Molecular recognition of a Flavobacterium LVIVD repeat protein by a minibinder

The surface covered by the binder was a patch of strands and loops on an LVIVD repeat-containing protein from Flavobacterium, offering aliphatic and aromatic side chains amid exposed backbone groups. Nothing was assayed, and every structure and effect on binding described here was a model's prediction.

Target sequence: MKKTVLLLLGSILFVSCWPTTDPNDFPRQEYQPVIITRSALETSIVFQNTQPIVKSGKIYIKGDLMFINDVNKGFHVYDYANPSKPERLYFIKAPGATDLAIKGNTLYINQAVDLVTATFDPTTKIFKVTNRNKNVFPQKQAPNGTFGYTKDNEIIIDWNLKK

Starting binder, a helical protein of 92 residues: MSLEELLKRAFAEAFGVDIEEVVERFKAVEEKINRGEFGPEDMPFILKFFRAMARVMEEADELSEEERRRLEELYDEVYEEYQPEFVKLLNQ

In silico complex, binder last:
Amino acid sequence: MKKTVLLLLGSILFVSCWPTTDPNDFPRQEYQPVIITRSALETSIVFQNTQPIVKSGKIYIKGDLMFINDVNKGFHVYDYANPSKPERLYFIKAPGATDLAIKGNTLYINQAVDLVTATFDPTTKIFKVTNRNKNVFPQKQAPNGTFGYTKDNEIIIDWNLKK
Amino acid sequence: MSLEELLKRAFAEAFGVDIEEVVERFKAVEEKINRGEFGPEDMPFILKFFRAMARVMEEADELSEEERRRLEELYDEVYEEYQPEFVKLLNQ
Repeated sequence: MKKTVLLLLGSILFVSCWPTTDPNDFPRQEYQPVIITRSALETSIVFQNTQPIVKSGKIYIKGDLMFINDVNKGFHVYDYANPSKPERLYFIKAPGATDLAIKGNTLYINQAVDLVTATFDPTTKIFKVTNRNKNVFPQKQAPNGTFGYTKDNEIIIDWNLKK
Repeated sequence: MSLEELLKRAFAEAFGVDIEEVVERFKAVEEKINRGEFGPEDMPFILKFFRAMARVMEEADELSEEERRRLEELYDEVYEEYQPEFVKLLNQ
């Protein structure tokens, strides 16, 4: 529903409307997979300094902690005990991760084709991987449904738009 | 306990007001987004929504599959509407 917000109320305010742009109707978009080795995947989860959110996914809450997925990159971790001032804690690098589940102090991460289990110590706020269940999820497809082929030790963690 | 009662309790706990006022606050924040006026002062409202949803999910072991789907729909509708502004503020 379009809102008719001509500035007839007040009428003295001449604020330009938000620019509107139509998306292109028929994008010809091709994708290429981002591939790493299985050994690289299995050692890839590490803590990093905070960084800006690039491609936000779902938000996951446990107590005063907020986890925000950065699609196929990992999770931003915030302390939001004060909702007016969320505090950045760290970033969990997790190539190919899109989902998180939290039960007690245990985290379950969908990393590419693997299910990773980790423990979170709420006192120290340390995240530690404790288990990896390999090859439980299907290989990632491109956003347009394109299927990638990989060698036996290759894992697709993402898909990039071709130039 | 019914999904409706869980939601009412969780939202009252998170917001400190009844659900009718929470709905009115959502309408007001939506209008601010439409006017380009969403700002840091609106952040606590969105975060309280997520806190309430997390509380419902913690108590949701007994919810049916249909009730879980309704919760996911509520979460998705709110997040999709507010996500661009919410992320922009978090990145500041």

From the binder's third helix, Leu47, Phe50, Arg51 and Ala54 reached the target around Ile59, Ile61, Met66 and Tyr80. The fourth helix ran past the target's Gly57 and Ser56 and ended near Ile53. Each round mutated the best binder so far, called the template.

The first round combined Y79D and N91E in the fourth helix. All told, the variant was predicted to bind much more weakly. Tyr79 had rested on the target's Gly57 and Ile59 and hydrogen-bonded to the Gly57 backbone, while Asn91 had engaged Pro52, Ile53 and Arg88. The variant could not be placed reliably. Trading an aromatic ring for a short carboxylate was plausibly costly, but the two mutations were not separated.

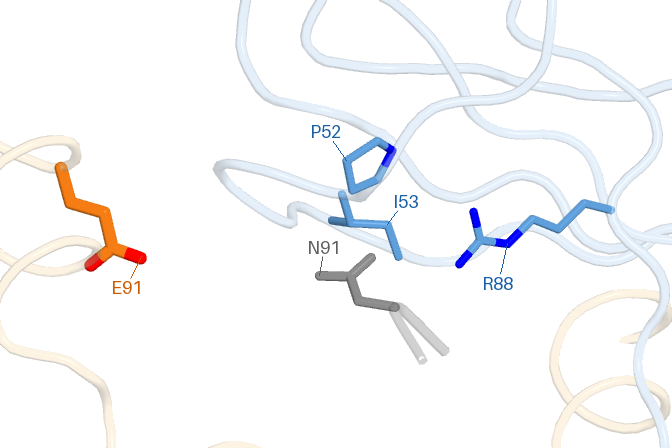
N91E laid onto the earlier pose, with the old side chain gray, the new one orange and the target's Pro52, Ile53 and Arg88 blue. Here and below, any dashes link polar atoms that lie close in one sampled model; the text counts only contacts that most of the models share.

Round two tried V87Y, which according to the structural model greatly decreased binding. Val87, in the fourth helix, had nestled against the target's Ile53. With tyrosine no dependable pose emerged, perhaps because the ring was too bulky for that spot.

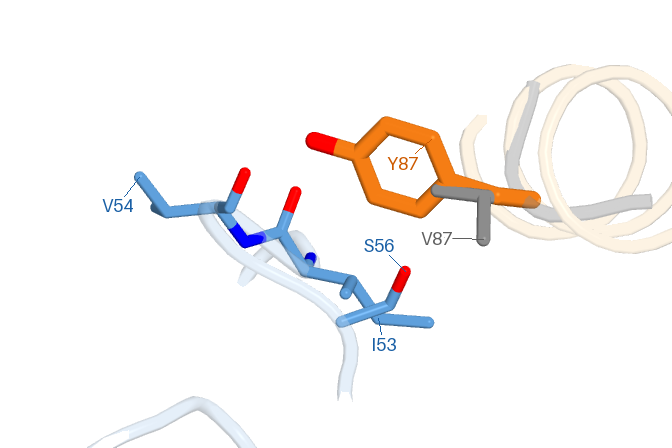
V87Y laid onto the earlier pose, beside the target's Ile53, Val54 and Ser56.

In round three, as a result of Q83H and N91E, predicted affinity was lost. In the fourth helix, His83 still hydrogen-bonded to the target's Ser56 but lacked glutamine's bond to its backbone. Glu91 kept the hydrogen bond to Ile53 and formed a salt bridge with Arg88, but left Pro52. The binder shifted, gaining another salt bridge, from its Asp76 to the target's Lys58, while its Leu90 parted from Ile53. The new charge pairs apparently did not make up for the disturbed fit.

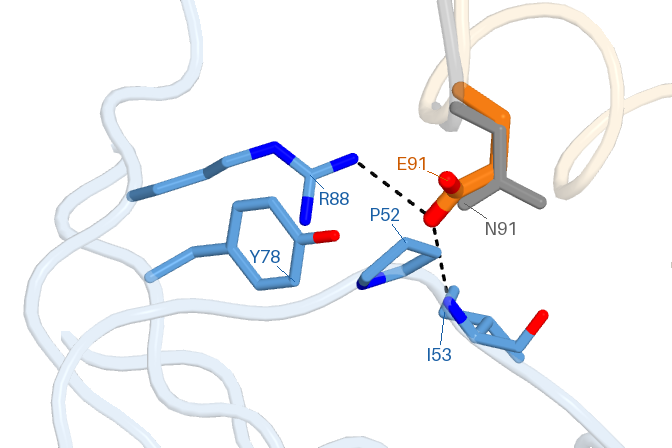
N91E near the target's Pro52, Ile53, Tyr78 and Arg88, with the old binder laid onto the new pose.

Introducing A54P in round four gave looser predicted binding. Ala54 had touched the target's Ile61, whereas proline made no lasting contact. The pose moved, and the binder's Leu47 lost the target's Pro83. Proline lacks the amide hydrogen that a helix needs, so it may have distorted the third helix.

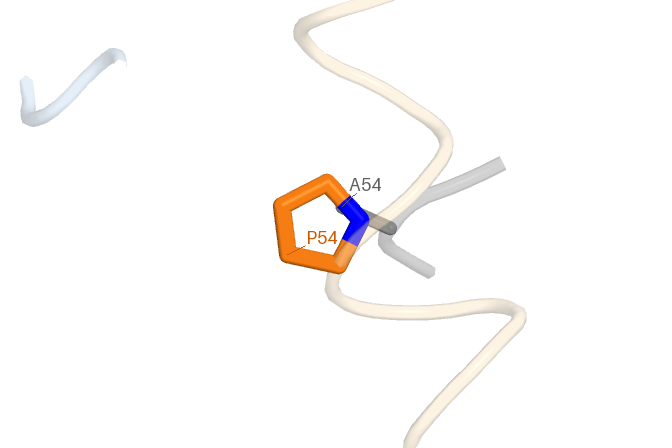
A54P with the old binder laid onto the new pose and no target residue near enough to draw.

In the computational screen, round five's F86Y and L90F were predicted to weaken binding severely. Phe86 had lain on the target's Ile59 and Met66, and Leu90 among Ile53, Tyr78 and Pro86. No trustworthy pose remained. Both mutations added bulk to a hydrophobic face of the fourth helix, which suggested crowding, though neither could be blamed alone.

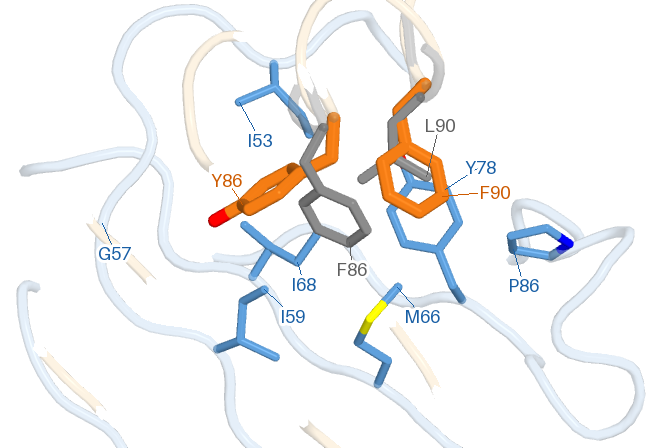
F86Y and L90F laid onto the earlier pose, among target residues including Ile53, Ile59, Met66, Tyr78 and Pro86.

Given A54W and V87L, the variant of round six was expected to fall short of the template. Trp54 reached the target's Tyr60 as well as Ile61, and Leu87 reached Ser56 as well as Ile53. Yet the binder was displaced, and its Arg51 lost a hydrogen bond to the target's Tyr80 backbone. The larger side chains touched more of the target, possibly at the expense of how the helices sat.

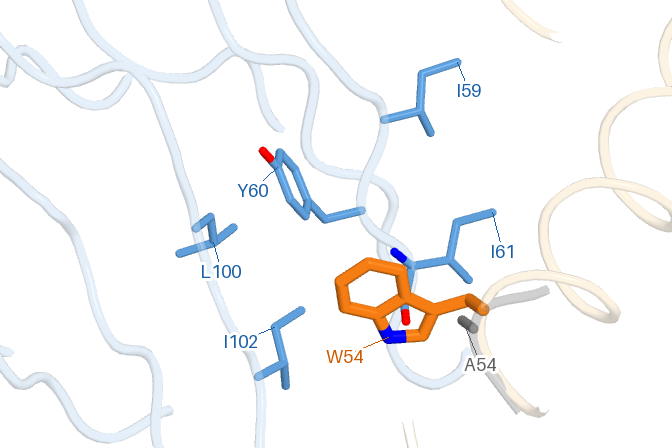
A54W near the target's Ile59, Tyr60 and Ile61, with the old binder laid onto the new pose.

Round seven tested N91W, and overall this variant was predicted to bind far more weakly. Asn91 had fitted against the target's Pro52 and Ile53 and hydrogen-bonded to the Ile53 backbone. Tryptophan left the pose uncertain. Its large indole was probably a poor substitute for a compact amide beside this loop.

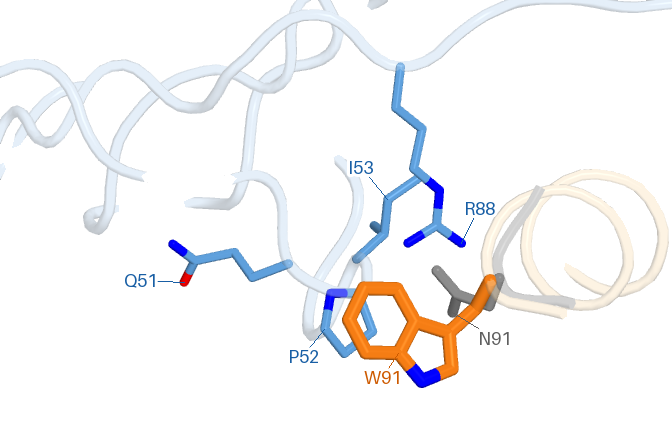
N91W laid onto the earlier pose, near the target's Gln51, Pro52, Ile53 and Arg88.

According to the model, R51L in round eight decreased binding. Arg51 had formed a salt bridge with the target's Asp64, lain against Tyr80 and hydrogen-bonded to its backbone. Leucine touched only Ile61, and the binder shifted. New contacts elsewhere, such as the binder's Met43 on the target's Pro86, seemed not to replace arginine's reach and polar tip.

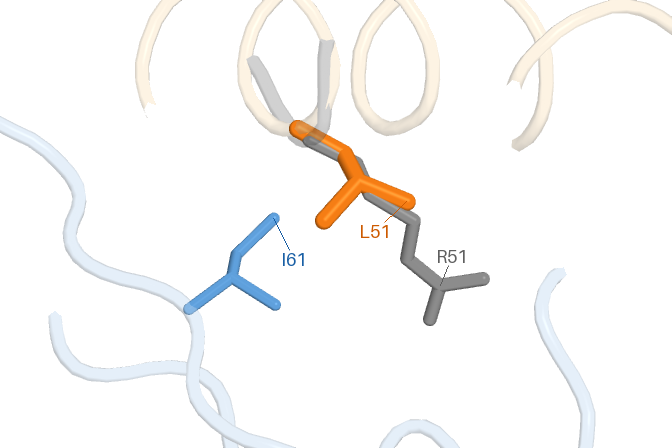
R51L beside the target's Ile61, with the old binder laid onto the new pose.

With Y79N in round nine, computed affinity was lost. Asparagine gave up tyrosine's packing on the target's Gly57 and Ile59, instead touching Lys58 and hydrogen-bonding to the Ile59 backbone. In the altered pose the binder's Asn91 also left the target's Pro52. Together with the first round, this suggested that a small polar group could not replace the broad ring.

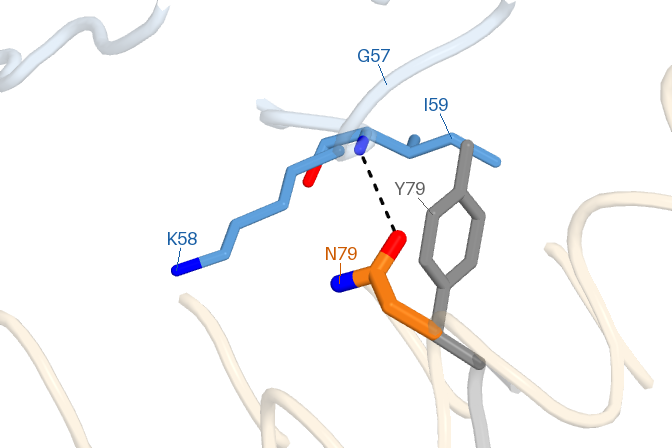
Y79N near the target's Gly57, Lys58 and Ile59, with the old binder laid onto the new pose.

When L90V was introduced in round ten, the prediction was much looser binding. Leucine had bridged the target's Ile53, Tyr78 and Pro86, and with valine the binder found no convincing placement. Valine is shorter and probably could not span that cluster. Since the variant carrying phenylalanine had also fared badly, the site appeared selective for shape.

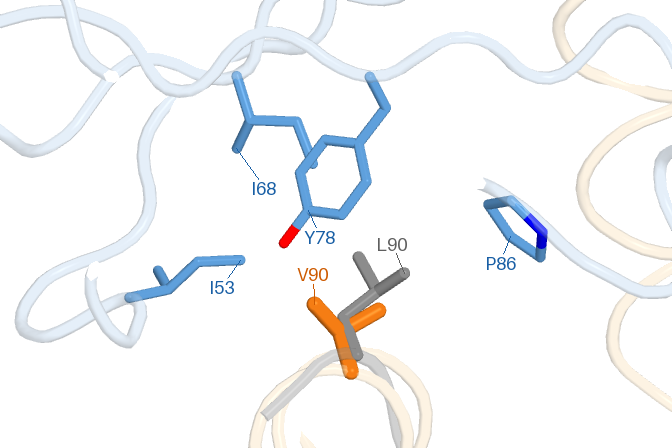
L90V laid onto the earlier pose, facing the target's Ile53, Ile68, Tyr78 and Pro86.

In round eleven, A54S and Q83T were predicted to strengthen binding. Ser54 kept alanine's contact with the target's Ile61 and added a hydrogen bond to its backbone. Thr83 surrendered the hydrogen bonds to Ser56 and only grazed the target. The binder's Arg51 switched its backbone partner from Tyr80 to Gly63, and its Met43 and Leu47 gained packing on the target's Pro86 and Ile61, respectively. A small hydroxyl suits an exposed strand backbone, but neither mutation was tested alone. Both entered the template.

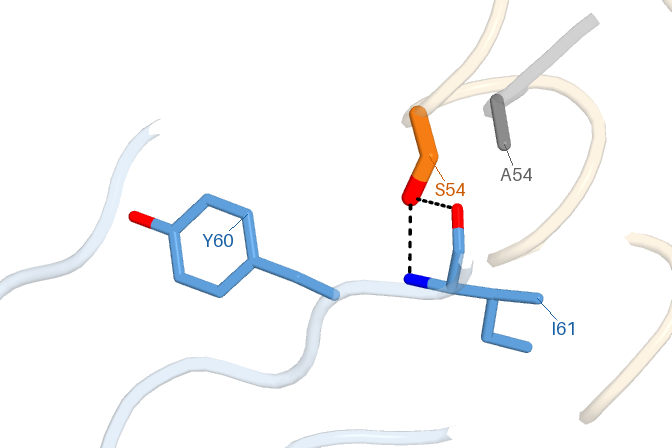
A54S beside the target's Tyr60 and Ile61.

Given F86V, the variant of round twelve was expected to surpass this new template. Phenylalanine had covered the target's Ile59 and Met66, while valine made no persistent contact. The pose changed, and the binder's Leu47 and Tyr79 lost some packing too. These losses did not explain the gain, although removing bulk may have let the helices settle differently. F86V was carried forward.

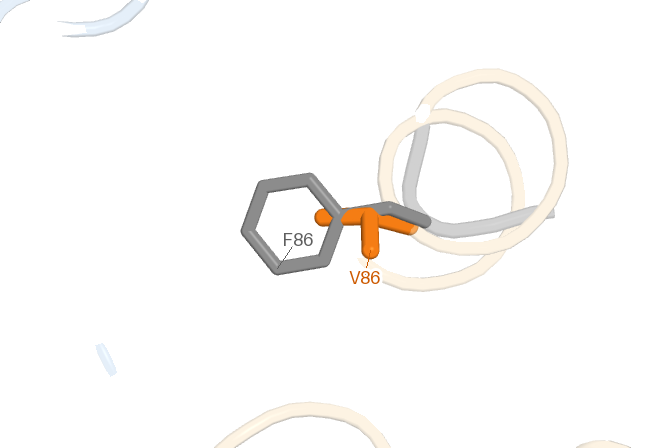
F86V with the old binder laid onto the new pose and no target residue in drawing range.

Round thirteen made E77D, and on balance the variant was predicted to bind about as well as the template. Neither acid held a steady contact with the target from this fourth-helix position, although the pose moved. The mutation preserved the charge and was not retained.

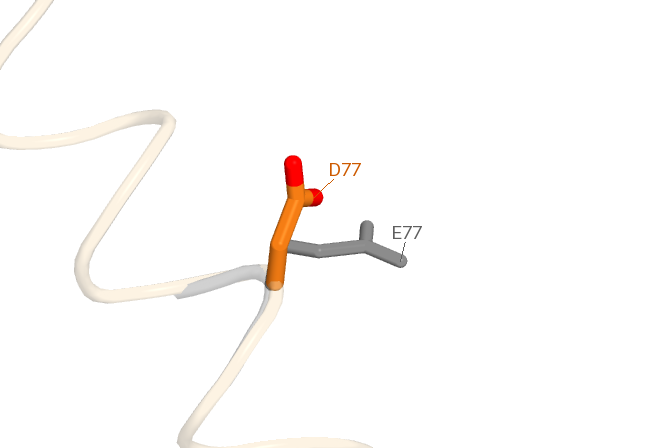
E77D with the old binder laid onto the new pose and no target residue close enough to show.

The structural model indicated that I33F, in round fourteen, increased binding. Neither side chain engaged the target steadily from this site in the second helix. Elsewhere, the binder's Tyr79 gained packing on the target's Lys58 and lost a hydrogen bond to Ser56. The effect was presumably indirect, perhaps through the binder's own packing. I33F joined the template.

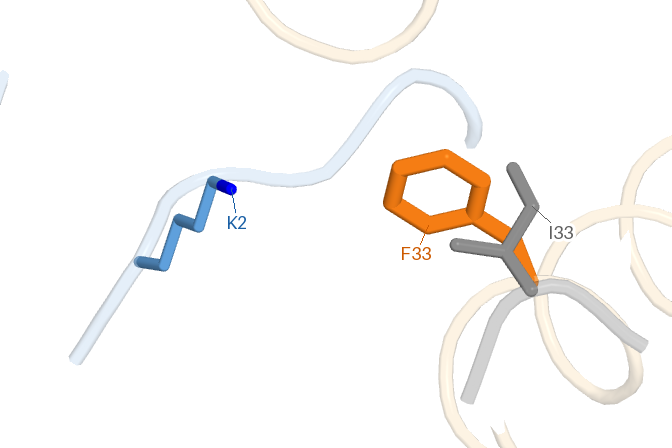
I33F near the target's Lys2.

As a result of E30K and R69Q in round fifteen, predicted affinity was essentially neither gained nor lost. Glu30, in the second helix, had merely brushed the target's Thr4, and lysine made no regular contact. Position 69, in the fourth helix, had no steady partner before or after. The pose shifted and the binder's Tyr79 left the target's Lys58, but these peripheral charges seemed to matter little. The template stayed as it was.

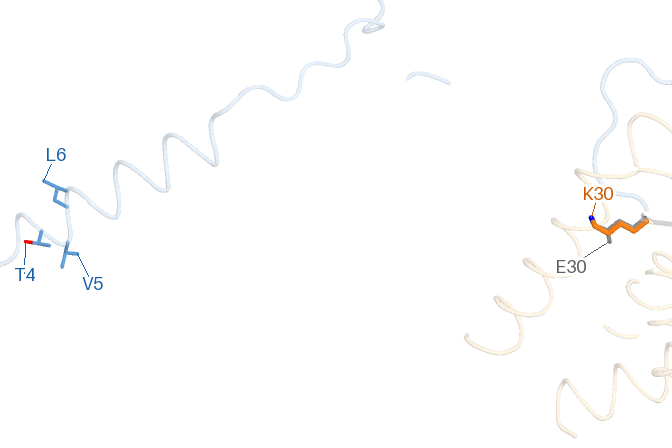
E30K near the target's Thr4, Val5 and Leu6.

Introducing F50W in round sixteen led to far looser predicted binding. Like phenylalanine, tryptophan lay on the target's Ile59. The backbone of the binder's Leu47 and Lys48 gained hydrogen bonds to the target's Tyr80, while the binder's Glu58 lost its packing on Lys103. These changes hardly explained so large a drop, though the bigger ring may have fitted poorly. It was not kept.

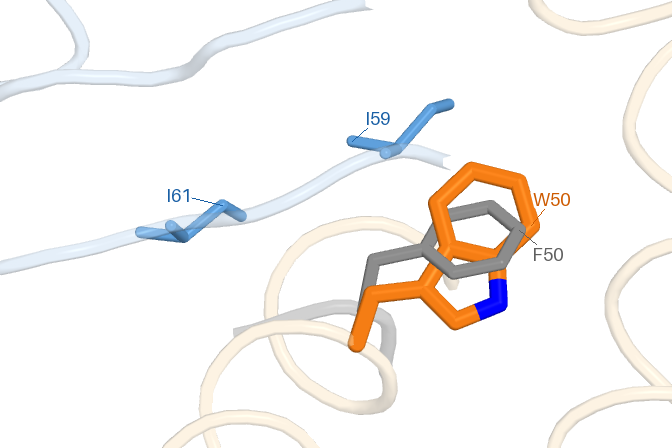
F50W beside the target's Ile59 and Ile61.

The best design thus carried I33F, A54S, Q83T and F86V. It was predicted to bind far better than the starting binder, with a confidently modelled interface.

Final binder: MSLEELLKRAFAEAFGVDIEEVVERFKAVEEKFNRGEFGPEDMPFILKFFRAMSRVMEEADELSEEERRRLEELYDEVYEEYTPEVVKLLNQ

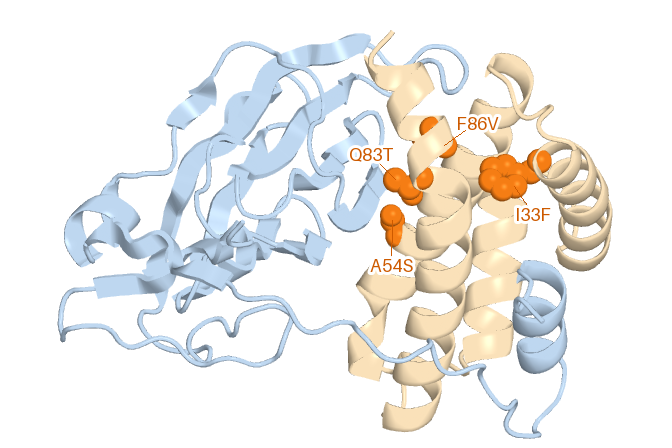
The final complex, with the target pale blue, the binder pale orange and the side chains that differ from the start as orange spheres.

In the final model, the binder also met a helix near the target's N-terminus, with its Leu7, Phe26, Leu74 and Val78 covering the target's Val5, Leu8, Leu9 and Ile12. The binder's Glu58 and Glu59 paired with the target's Lys62 and Lys103, respectively. None of these binder positions was varied.

For this target, the predictions favored hydrophobic side chains of closely matched size: the binder's Leu90 among Ile53, Met66, Tyr78 and Pro86, its Val87 on Ile53, its Phe50 on Ile59 and its Tyr79 over Gly57 and Lys58. They also favored polar groups that reached the target's backbone, namely Arg51 to Gly63, Asn91 to Ile53 and a small Ser54 to Ile61, the last gained together with Thr83. Valine was preferred to phenylalanine at binder position 86, and phenylalanine to isoleucine at 33, without steady target contact in either case. The predictions disfavored larger rings at 50, 87 and 91, proline at 54, and shorter side chains at 51, 79 and 90.